# A nanobody against a Cyanophyceae tail fiber protein

An arginine projects from a short helix of the target, a tail fiber protein from Cyanophyceae, with tyrosines and acidic residues nearby. This is the site facing our binder, a 126-residue nanobody. All structures and binding changes here are computed predictions, not experimental observations.

Target sequence: MTQETETNLETTALPVIQGVPIGTILPYGGDVYASSVRVSLANQGWLVCDGEQYDVTDYPDLSQVIGFFFGGNLRNQFNVPDLRGMFLRGVDGGAGKDPDAKSRVALVNGGNTGDNVGSYQQDEFKTHNHKIMLWPRSFRGADGDDKPYDNQGSVDGSTSDSGGNETRPKNIYVNYIIKAKNV

Starting nanobody: QVQLVESGGGLVQAGDSLRLSCAASGRVSSIDAMAWFRQAPGKEREFVAAIRWVDGGKYYADSVRGRFTISKDNAKNTVNLRMNSLKSEDTAIYYCAALPESVDLRSLQPSKVDYWGQGTQVTVSS

Numbering runs sequentially along each chain, without an antibody scheme. Each round mutates the nanobody and compares it with the reference, the best design so far.

## Round 1

What does D32->Y in CDR1 do?

Result: Predicted binding is unchanged. The aspartate hydrogen-bonds to target S35, whereas the tyrosine packs against it, apparently an even trade. The starting design remains the reference.

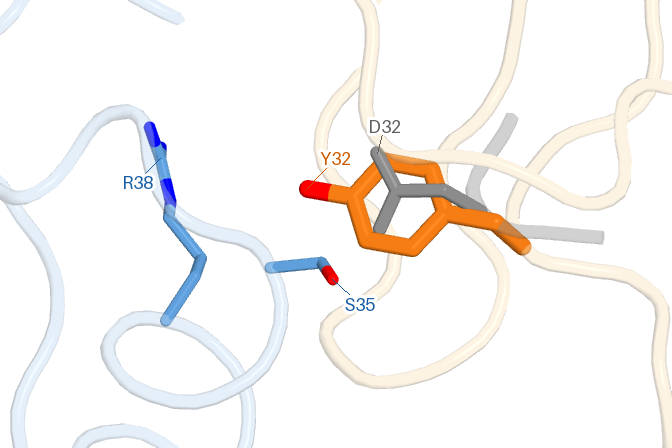
D32->Y beside target S35 and R38, with the old side chain gray, the new one orange and target residues blue. These views use one predicted model apiece and draw its polar contacts as dashes; the text follows the consensus of the predictions, so the two can differ.

## Round 2

How does R52->N/S102->F/D104->S, spanning CDR2 and CDR3, fare?

Result: Predicted binding is sharply reduced, and the variant cannot be placed reliably. Binder R52 had formed a salt bridge with target E52 and leaned on target R38. Binder D104 had rested against target Y33, while S102 had no stable partner. Losing the salt bridge may matter, but the three mutations cannot be separated.

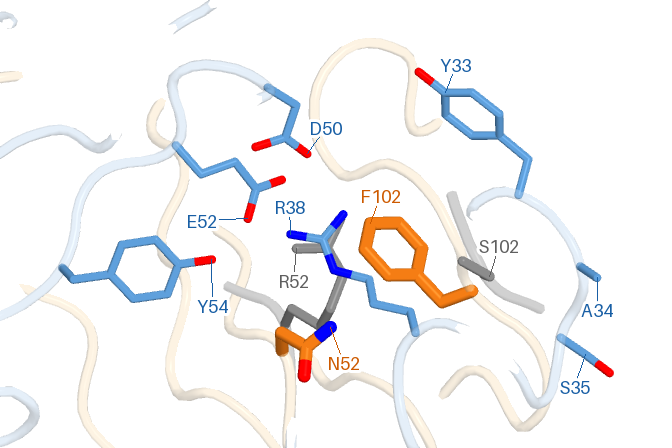
R52->N and S102->F near target Y33, R38 and E52.

## Round 3

What follows from G57->L in CDR2?

Result: Predicted binding is greatly reduced, with no trustworthy binding geometry. The glycine only grazes target E52, Q53 and Y54, next to where the backbone of binder K58 hydrogen-bonds to that of target Q53. A leucine may crowd this close approach.

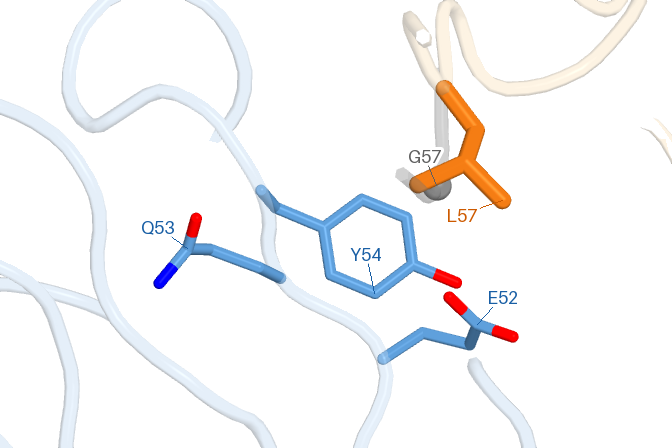
G57->L beside target E52, Q53 and Y54.

## Round 4

How does the design respond to S102->R in CDR3?

Result: The mutation leaves predicted binding unchanged and is not kept. Unlike serine, arginine reaches the target, forming salt bridges with its D50 and E52. It also lies against the positively charged target R38, which binder R52 no longer touches. Repulsion there may offset the new attractions.

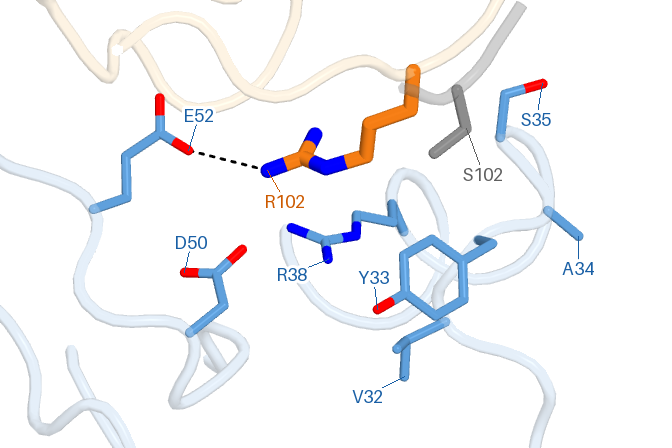
S102->R among target R38, D50 and E52.

## Round 5

What is the effect of R52->Q/G57->M/D104->L?

Result: Predicted binding is heavily reduced, and no dependable complex emerges. The mutations remove the salt bridge to target E52, add bulk beside target Q53 and replace the aspartate next to target Y33. Round 3 makes binder position 57 a suspect, though any of the three could contribute.

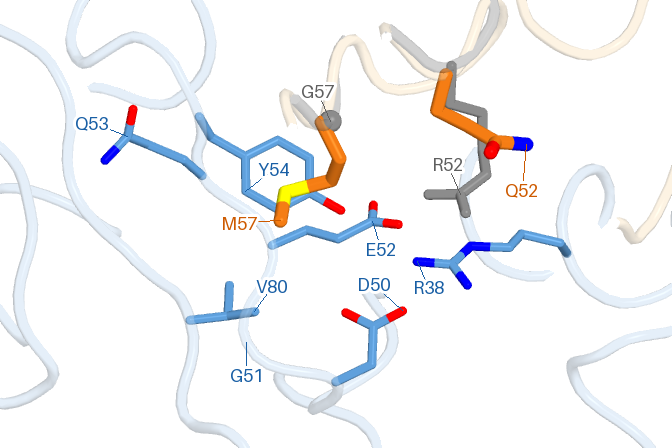
R52->Q and G57->M, laid onto the earlier design's pose, near target R38, E52, Q53 and Y54.

## Round 6

What happens with S102->Y?

Result: Predicted binding is improved, and this variant becomes the reference. Where serine made no lasting contact, tyrosine packs on target Y33 and hydrogen-bonds to target D50, while binder D104 leaves Y33. A neutral ring with a hydroxyl plausibly suits this mixed aromatic and acidic patch, without bringing another positive charge near target R38.

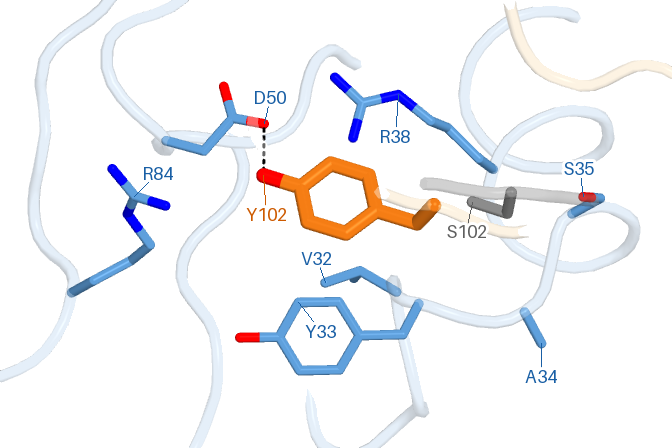
S102->Y near target Y33, R38 and D50.

## Round 7

With Y102 in place, what does D32->Y do?

Result: This time predicted binding is strongly reduced, so D32 stays. The aspartate only brushes target S35, and the tyrosine packs on it. Binder V54 gains contact with target A42, and the Y102 backbone hydrogen-bonds to target S35. However, binder R52 and K58 lose packing on target E52 and D55 respectively, and binder D55 loses a hydrogen bond to target Y54. CDR2 may have shifted, but these contacts hardly explain so large a drop.

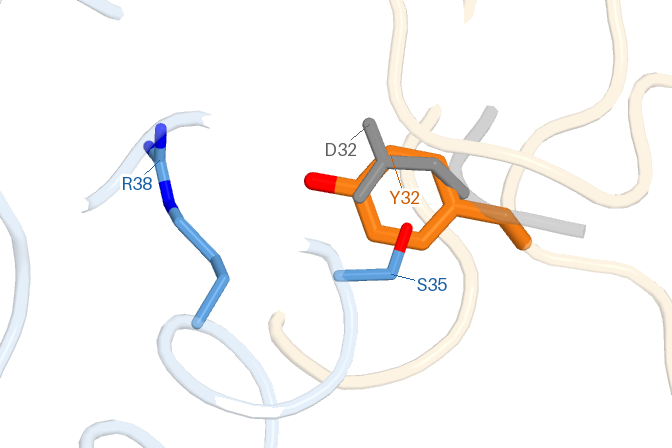
D32->Y beside target S35 and R38.

## Round 8

How does V54->N/Y102->R/D104->S compare with the reference?

Result: Predicted binding is much reduced, and the nanobody's placement becomes uncertain. Binder V54 had packed on target V39, Y102 had engaged target Y33 and D50, and D104 now had a salt bridge to target R84. All three are replaced together, so the cost of each is unknown.

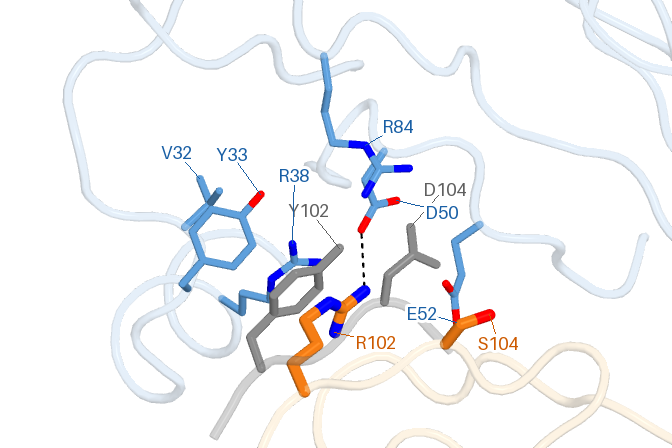
Y102->R and D104->S near target Y33, D50 and R84.

## Round 9

What comes of G57->S?

Result: Predicted binding is steeply reduced, with no reliable pose. Even a small polar side chain fails where glycine skims target E52, Q53 and Y54. Together with round 3, this suggests either no room for a side chain or a backbone shape that only glycine adopts easily.

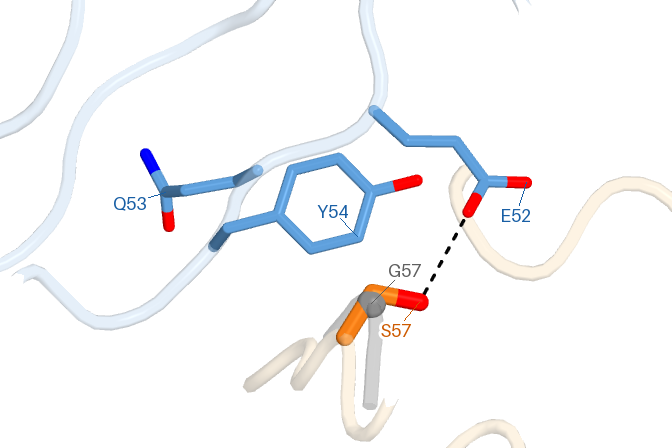
G57->S beside target E52, Q53 and Y54.

## Round 10

What does D55->E in the binder's CDR2 change?

Result: Predicted binding is improved, and E55 is carried forward. Glutamate keeps the salt bridge to target R38, the packing on target L47 and Y54, and the backbone hydrogen bond with target Y59. It gives up a hydrogen bond to target Y54 but no longer sits close to the negative target E52. The extra methylene may place the charge more comfortably. Binder D32 also regains its hydrogen bond to target S35.

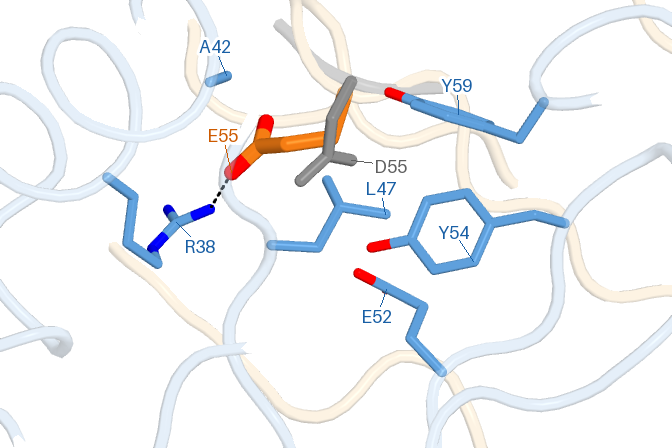
D55->E among target R38, L47, E52, Y54 and Y59.

## Round 11

How does L105->F in CDR3 perform?

Result: With phenylalanine, predicted binding is unchanged, so the reference keeps leucine. The ring packs on target E52, which leucine scarcely reaches. A hydrophobic group probably gains little against this charged residue.

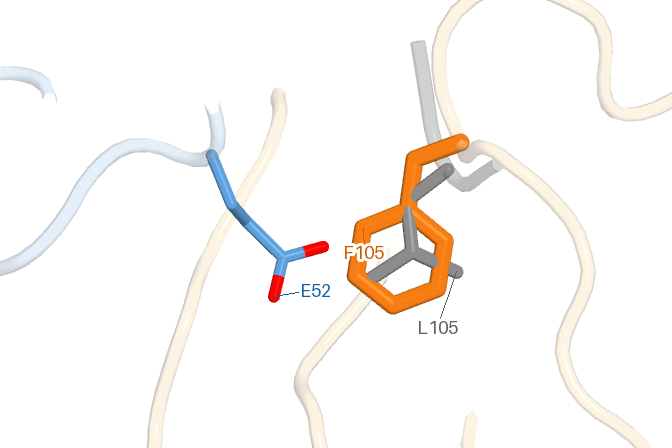
L105->F beside target E52.

## Round 12

What is the outcome of Y102->S?

Result: Returning to serine leaves predicted binding markedly reduced. Serine still touches target Y33, but lacks the tyrosine's packing on target R38 and hydrogen bond to target D50. Other contacts go too, including hydrogen bonds from binder D32 to target S35 and from binder R106 to the backbone of target G51. The ring seems to steady the wider interface.

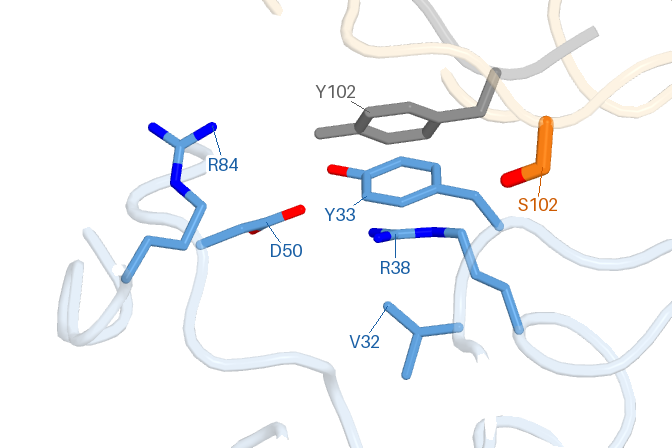
Y102->S near target Y33, R38 and D50.

## Round 13

What does R52->Y/G56->L/Y102->I bring?

Result: Predicted binding is severely reduced, and no credible arrangement is found. The variant removes the salt bridge to target E52, enlarges a glycine lying close to target Y54 and D58, and replaces the ring between target Y33 and R38. Each is a plausible cause, and none is tested separately.

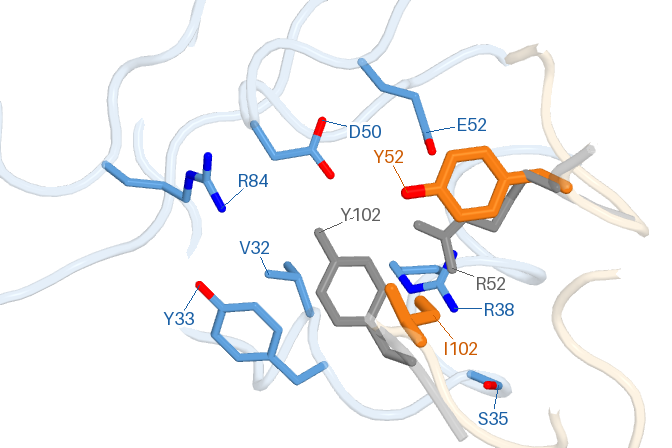
Y102->I and R52->Y, laid onto the earlier design's pose, near target Y33, R38, D50 and E52.

## Round 14

How does D32->Y/P100->K/L105->F, across CDR1 and CDR3, turn out?

Result: Predicted binding is improved, and all three mutations enter the reference. Binder D32 had a hydrogen bond to target S35 and a salt bridge to target R38, whereas Y32 lies along the helix against S35, R38 and V39. Binder positions 100 and 105 only graze target S35 and E52 respectively, before and after. Binder E55 loses its packing on target L47 and Y54.

The broader helix contact may help, but the gain belongs to the combination. D32->Y alone was neutral or harmful in earlier designs, L105->F alone was neutral, and P100->K is never isolated.

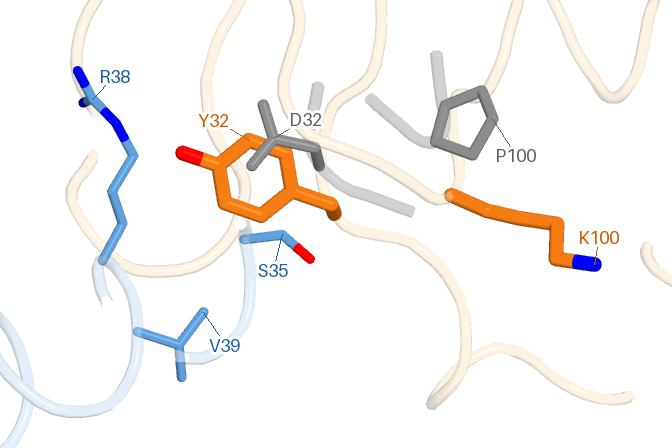
D32->Y and P100->K beside target S35, R38 and V39.

## Round 15

What results from Y102->L?

Result: Predicted binding is greatly reduced, and Y102 stays. Tyrosine packs on target Y33, S35 and R38, while leucine merely brushes S35. New contacts from binder E101 to target S35 and from binder E55 to target Y54 do not compensate. Hydrophobicity alone appears insufficient without the ring's reach and flat face.

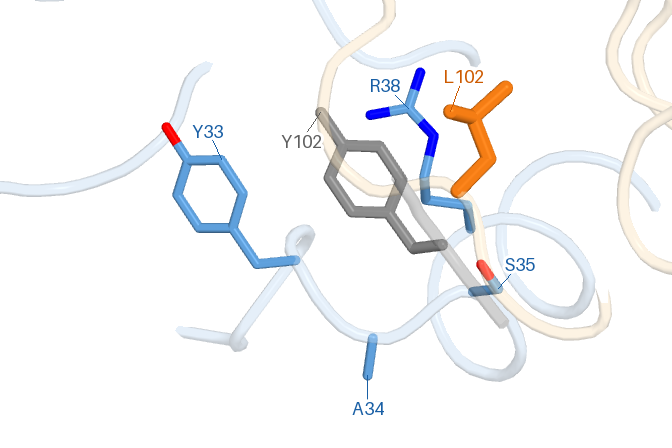
Y102->L near target Y33, S35 and R38.

## The best design

The round 14 design is the best overall, with much improved predicted binding over the start and a confidently modelled interface. It carries D32->Y/D55->E/P100->K/S102->Y/L105->F.

Final nanobody: QVQLVESGGGLVQAGDSLRLSCAASGRVSSIYAMAWFRQAPGKEREFVAAIRWVEGGKYYADSVRGRFTISKDNAKNTVNLRMNSLKSEDTAIYYCAALKEYVDFRSLQPSKVDYWGQGTQVTVSS

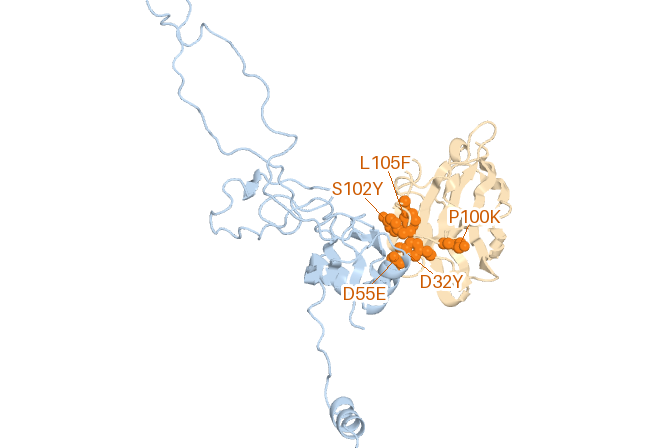
The whole final complex, with the target pale blue, the binder pale orange and side chains that differ from the start as orange spheres.

## What this target wants

The predictions favor tyrosine at binder position 102, packed against target Y33, S35 and R38. Serine and leucine do far worse there, and arginine offers no gain over serine. Binder V54 and Y32 cover the helix around target V39, although Y32 is favored only in the final combination.

In CDR2, the favored design keeps positive side chains at positions 52 and 58, pairing with target E52 and D55 respectively, and backbone hydrogen bonds from binder K58 to target Q53 and from binder E55 to target Y59. Glutamate is preferred to aspartate at binder position 55.

Avoid replacing binder G57, where even serine greatly reduces predicted binding. Treat binder R52 and D104 cautiously too: every variant replacing them fares badly, though always with other mutations present.